# Reshaping a minibinder against an anti-sigma factor antagonist

A positively charged lysine sits in a loop at an otherwise helical binding site on this target, an anti-sigma factor antagonist from a Phycisphaerae bacterium. Facing it is a 69-residue helical minibinder.

Target sequence: MAETRSPLTVTNHKDIAVVEFRESKILDELNILQIQQSLNELITSRDRCKILLDFANVEHLTSAALGMLINVNNSIRSQNGQLRLASIRPQLLEVFTITKLNKLFRILPTREEALASFE

Starting binder sequence: QYYRKLALLKADIIKYYMKQNPSEKLEDLYNRLKDLADKFDKAEDPEDRKELRKELEEIFDEAIEAMSQ

Predicted structure:
Amino acid sequence: MAETRSPLTVTNHKDIAVVEFRESKILDELNILQIQQSLNELITSRDRCKILLDFANVEHLTSAALGMLINVNNSIRSQNGQLRLASIRPQLLEVFTITKLNKLFRILPTREEALASFE
Amino acid sequence: QYYRKLALLKADIIKYYMKQNPSEKLEDLYNRLKDLADKFDKAEDPEDRKELRKELEEIFDEAIEAMSQ
């Protein structure tokens, strides 16, 4: 079986995990499951994790990806962690607004603002 | 057709969440959203469409509450 490569690029900014997505289009279930698995591993490897999802490279999200983000948010909250979403393109941000998911997530315009928002 | 697509988008969000979190309550809400999408295609009366939009908001608000607990 071919070795799957990580769908995420993770760097550290102090105790914050800054996550970027390798693929610009997060469309199919396999990709989404791989992303969720990688995020879950990151979440469980840290105490009271601080996770920043930087969407700068993301051009498209499906409804399945939004469901995955809800799962991830719940996992982070269950361990008293913090989640921030940053750099979401205007067209994608509208999807969060029309589904009211913008009320569920802490969304900031830039990576820098998101980094500053962690408590 | 805008609200039809919105109802289906919201239904799909629930569907994906349910793959890992089975729930009879969410299944009911999912099915009701699918039914609403069909009703939006067929409704022509503005007052009927207004009521459908209200129902759409109420169903998904309930779904969000259930999915974020």

All structures and outcomes here are computed, not measured in an assay.

At the start, the binder's first helix lies against target Ser63, Ile70, Ile98 and Thr99, while its third reaches that loop lysine, Lys100. Each trial mutates the parent, meaning the best binder so far.

## Trial 1: D12W/D61I

D12W/D61I sharply reduces predicted binding. In the parent, binder Asp12 grazes target Ser63, and binder Asp61 forms a salt bridge with target Lys100. The mutant has no reliable pose, so the bulky tryptophan and the lost charge are both only suspects.

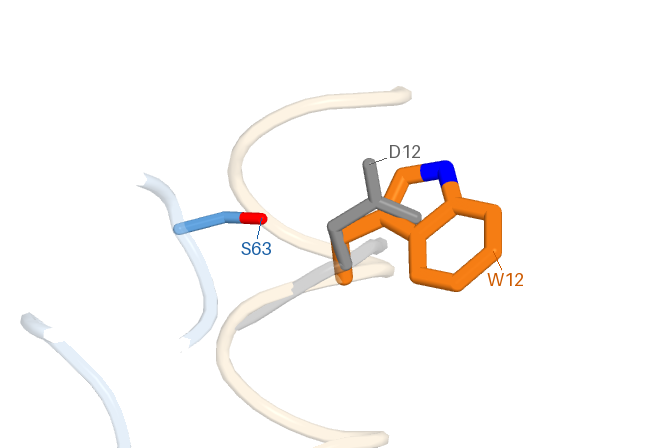
D12W near target Ser63, with the old side chain gray, the new one orange and target residues blue. Dashes in these pictures mark polar contacts in a single prediction; only those that persist from model to model count as bonds in the text.

## Trial 2: I64L

Predicted binding improves with I64L, which becomes the parent. On the third helix, Ile64 only brushes target Leu101, whereas Leu64 packs against target Lys100. Binder Glu57 also gains a salt bridge to that lysine. Leucine branches farther from the backbone than isoleucine, which may suit both the helix and the lysine's hydrocarbon stem.

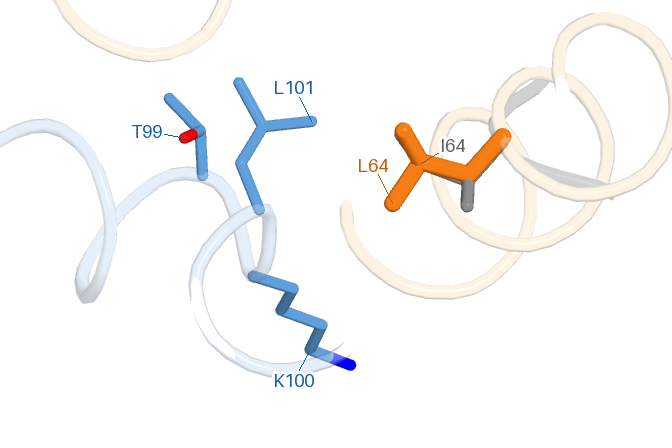
I64L with target Thr99, Lys100 and Leu101.

## Trial 3: N21L

N21L reduces predicted binding. Asn21, in the loop after the first helix, hydrogen-bonds to target Asn71, which leucine's nonpolar side chain cannot do. Binder Tyr17 and Gln20 pick up contacts with Asn71, but apparently too little to compensate.

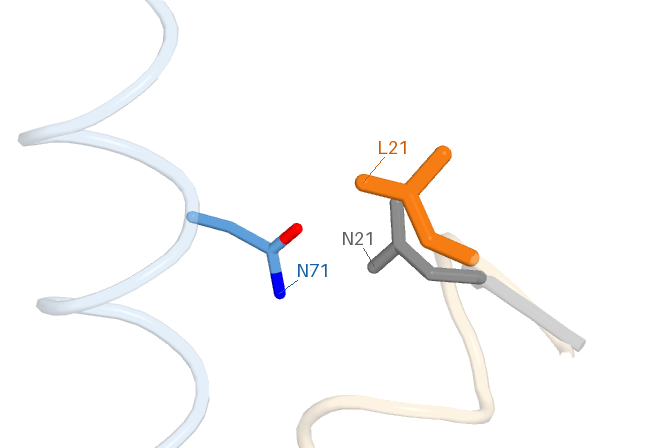
N21L beside target Asn71.

## Trial 4: L9S/E57G

With L9S/E57G, predicted binding falls steeply. Binder Leu9 packs against target Ser63 and Thr99, while serine keeps only a backbone hydrogen bond to Ser63. Gly57 gives up the salt bridge to target Lys100 and may loosen the third helix. Either change could be responsible.

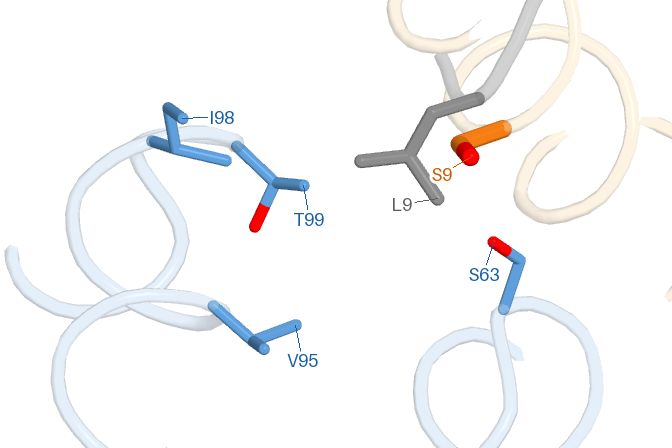
L9S among target Ser63, Val95, Ile98 and Thr99.

## Trial 5: L6F/E57L

L6F/E57L greatly reduces predicted binding. Phe6 rests on target Ile98 as Leu6 does, but Leu57 cannot pair with the charge of target Lys100. Binder Ser68 also loses its backbone hydrogen bond to target Arg77. The contacts point more toward position 57 than position 6.

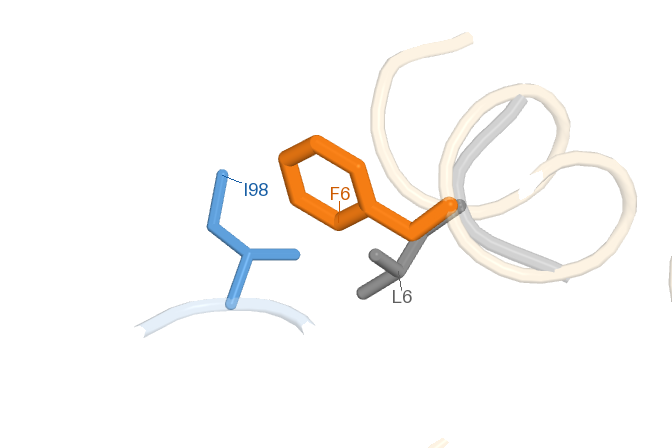
L6F against target Ile98.

## Trial 6: E57S/L64F

A large drop in predicted binding follows E57S/L64F. Phe64 keeps the packing on target Lys100 and also reaches Leu104, but Ser57 has no lasting target contact. The added hydrophobic surface may not repay the missing salt bridge, or the ring may itself fit poorly.

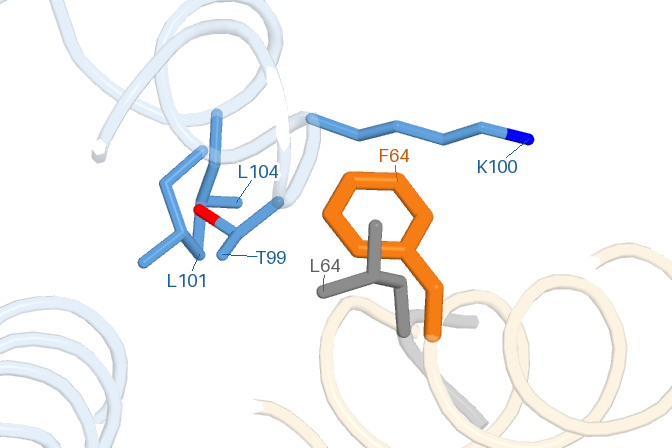
L64F with target Thr99, Lys100, Leu101 and Leu104.

## Trial 7: L9I/K19R

Predicted binding is reduced by L9I/K19R. Binder Arg19 preserves the salt bridge that Lys19 makes with target Glu29. Ile9, however, hardly reaches target Ser63 and Thr99, where leucine packs. The altered shape at position 9 is the likelier cause.

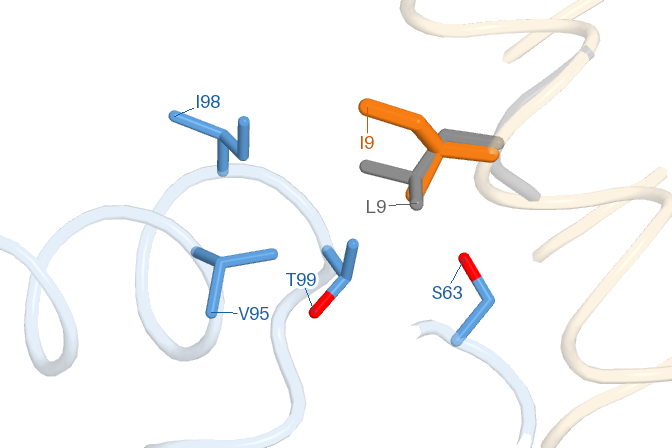
L9I among target Ser63, Val95, Ile98 and Thr99.

## Trial 8: K19H/E57M

K19H/E57M leaves predicted binding much reduced. Histidine, shorter than lysine and mostly neutral, drops the salt bridge to target Glu29. Uncharged methionine merely skims target Lys100. With both ion pairs gone, their separate costs are unknown.

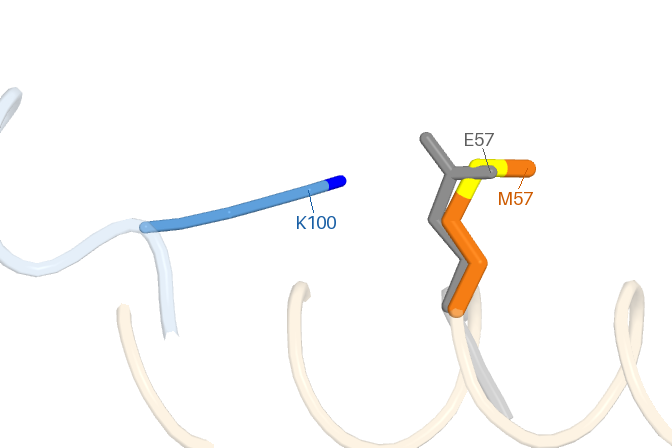
E57M beside target Lys100.

## Trial 9: D61L

D61L alone reduces predicted binding. The salt bridge from binder Asp61 to target Lys100 disappears, and Leu61 finds no stable partner. Binder Leu64 also stops packing on the lysine, suggesting that the aspartate helps hold it in place.

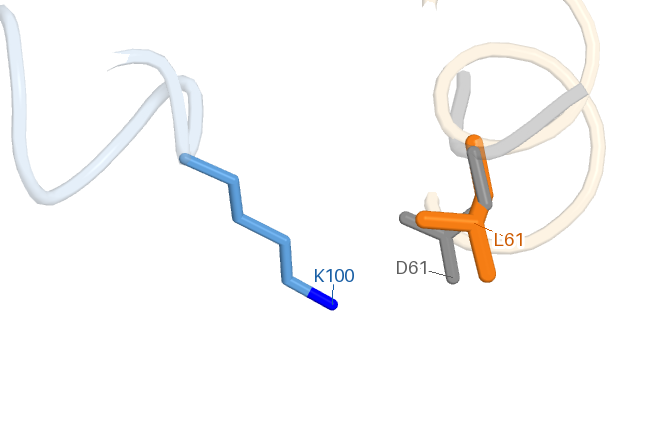
D61L near target Lys100.

## Trial 10: Y16I

Predicted binding drops heavily with Y16I. Tyr16, on the first helix, packs against target Ala64. The isoleucine variant's pose is too uncertain to explain the result, though a branched side chain with no polar group may sit badly here.

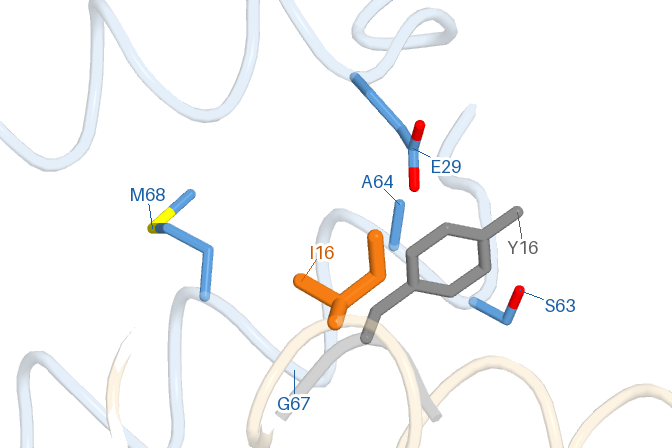
Y16I with target Glu29, Ser63, Ala64, Gly67 and Met68.

## Trial 11: F60Q/M67F

F60Q/M67F improves predicted binding, and both mutations are carried forward. On the third helix, Phe60 packs on target Thr99, while Gln60 lies against Lys100. Phe67 keeps methionine's contacts with target Ile70 and Asn74 and adds Leu104, so its ring plausibly covers this hydrophobic patch better. Binder Tyr17 gains a hydrogen bond to Asn74, and Ser68 loses its bond to target Arg77. Neither mutation can take sole credit.

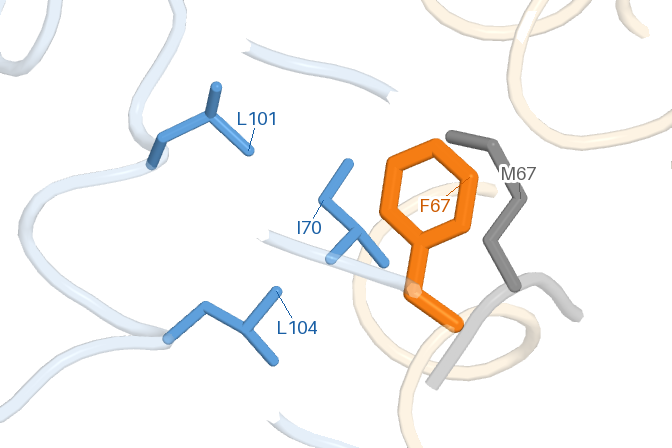
M67F with target Ile70, Leu101 and Leu104.

## Trial 12: Y16D/Q60F

Y16D/Q60F lowers predicted binding. In this parent, Tyr16 hydrogen-bonds to target Glu29. Asp16 bonds instead to target Ser63 and the Ala64 backbone, but brings a negative charge close to Glu29, where repulsion may outweigh those bonds. Phe60 trades target Lys100 for Thr99, which could also matter.

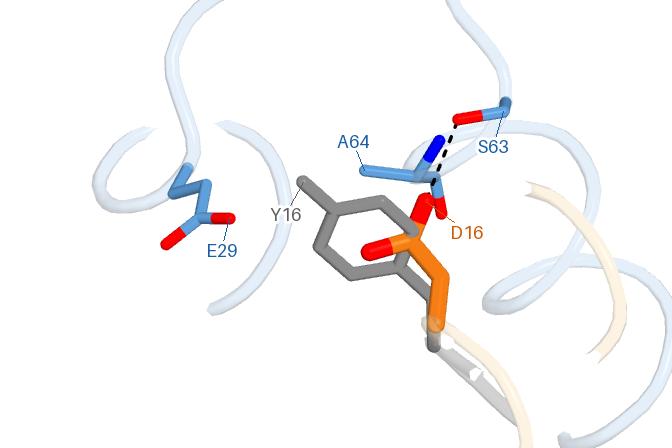
Y16D with target Glu29, Ser63 and Ala64.

## Trial 13: Y17R/E57Y

With Y17R/E57Y, predicted binding is reduced. Binder Tyr17 packs on target Ile70 and Asn71 and hydrogen-bonds to Asn74, while arginine retains only Ile70. Binder Asn21 loses its bond to Asn71, and Tyr57 abandons target Lys100. Both mutations remove plausible anchors.

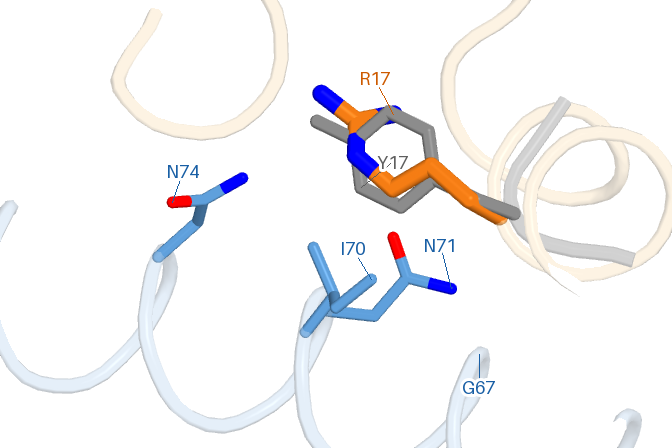
Y17R with target Gly67, Ile70, Asn71 and Asn74.

## Trial 14: Y16N/E57D

Y16N/E57D raises predicted binding and gives a new parent. Asn16 loses tyrosine's contacts with target Glu29, but hydrogen-bonds to Ser63 and still packs on Ala64. A neutral amide may offer aspartate's bonding without its repulsion. Asp57 keeps the salt bridge to target Lys100, and binder Lys10 gains packing on Thr99. The two mutations' shares are unresolved.

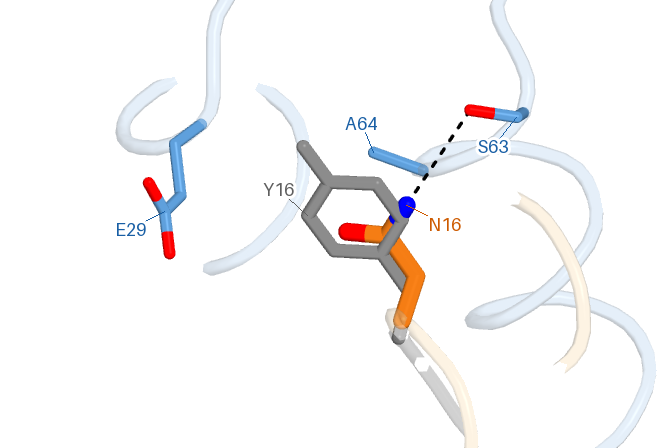
Y16N with target Glu29, Ser63 and Ala64.

## Trial 15: L6A/Y17D

L6A/Y17D cuts predicted binding severely. Ala6 still touches target Ile98, and binder Tyr2 joins it there. Asp17 keeps target Ile70 but loses Asn71 and Asn74. On the third helix, Phe67 loses its backbone bond to Asn74, and Leu64 shifts from target Lys100 to Leu104. Removing the tyrosine seems the larger disturbance, though the smaller residue at 6 may contribute.

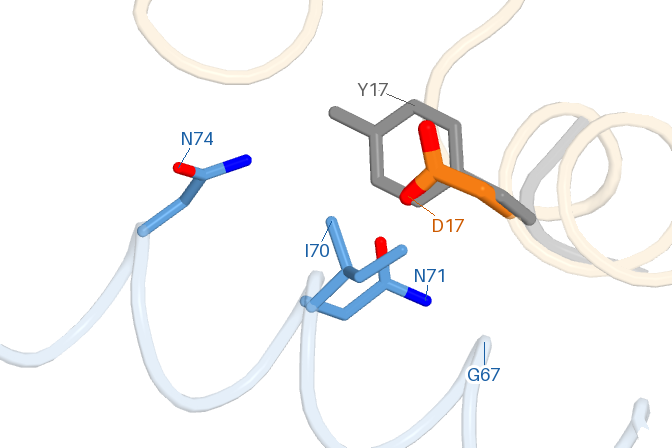
Y17D with target Gly67, Ile70, Asn71 and Asn74.

## Trial 16: L6F

Predicted binding is essentially unchanged by L6F, so the parent keeps leucine. Both side chains pack on target Ile98, and binder Gln60 adds a contact with Thr99. Although the parent now differs, this tolerance suggests that E57L drove the loss in trial 5.

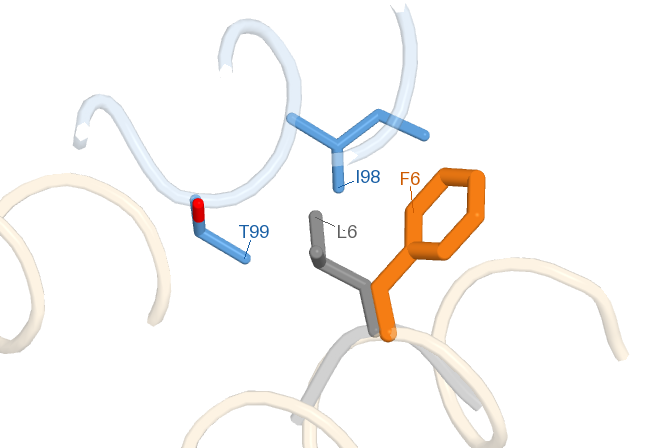
L6F with target Ile98 and Thr99.

## Trial 17: N21T/R32Q

N21T/R32Q improves predicted binding, and both mutations are kept. Thr21, unlike leucine, maintains the hydrogen bond to target Asn71. Position 32, on the second helix, has no persistent target contact as arginine or glutamine. Binder Tyr17 gains a backbone bond to Asn71 and Gln60 packs on target Thr99, while Lys10 stops packing on Thr99 and Phe67 on target Leu101. These mixed shifts do not clearly explain the gain.

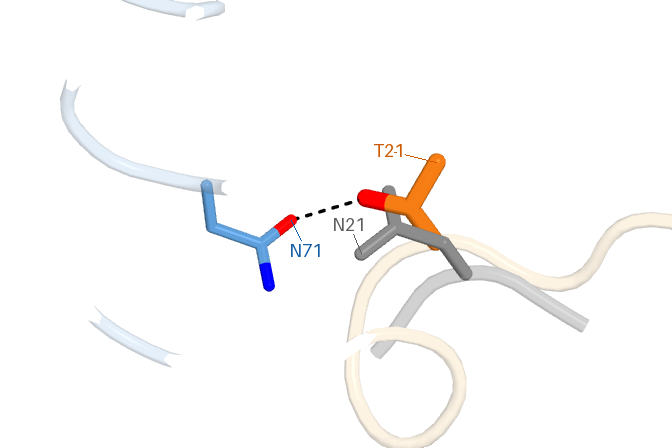
N21T beside target Asn71.

## The resulting design

The best design comes from trial 17 and carries Y16N/N21T/R32Q/E57D/F60Q/I64L/M67F. Its predicted binding is greatly improved over the start, and its interface is modelled with confidence.

Final binder sequence: QYYRKLALLKADIIKNYMKQTPSEKLEDLYNQLKDLADKFDKAEDPEDRKELRKELDEIQDEALEAFSQ

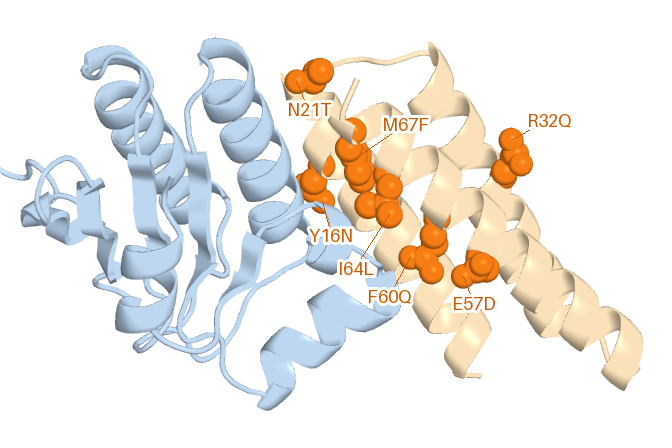
The final complex, with the target pale blue, the binder pale orange and side chains that differ from the start as orange spheres.

## What this target wants

The predictions favor surrounding target Lys100 with acidic residues at binder positions 57 and 61, and with Gln60 and Leu64 packed alongside. Every trial that removes either acid fares worse, although only D61L tests this alone.

They also favor hydrophobic packing: leucine or phenylalanine at binder position 6 on target Ile98, Leu9 on Thr99, and Phe67 on Ile70 and Leu104. Binder Ile13, never varied, packs on target Ser63, Leu66 and Thr99.

The polar contacts favor a neutral asparagine at binder position 16 for target Ser63, Tyr17 for Asn71 and Asn74, a positive charge at 19 for Glu29, and a small hydrogen-bonding residue at 21 for Asn71.

The predictions disfavor isoleucine at 16 and leucine at 21. With less certainty, because these mutations come in pairs, they also disfavor serine or isoleucine at 9, a negative charge at 16, and charged replacements for Tyr17.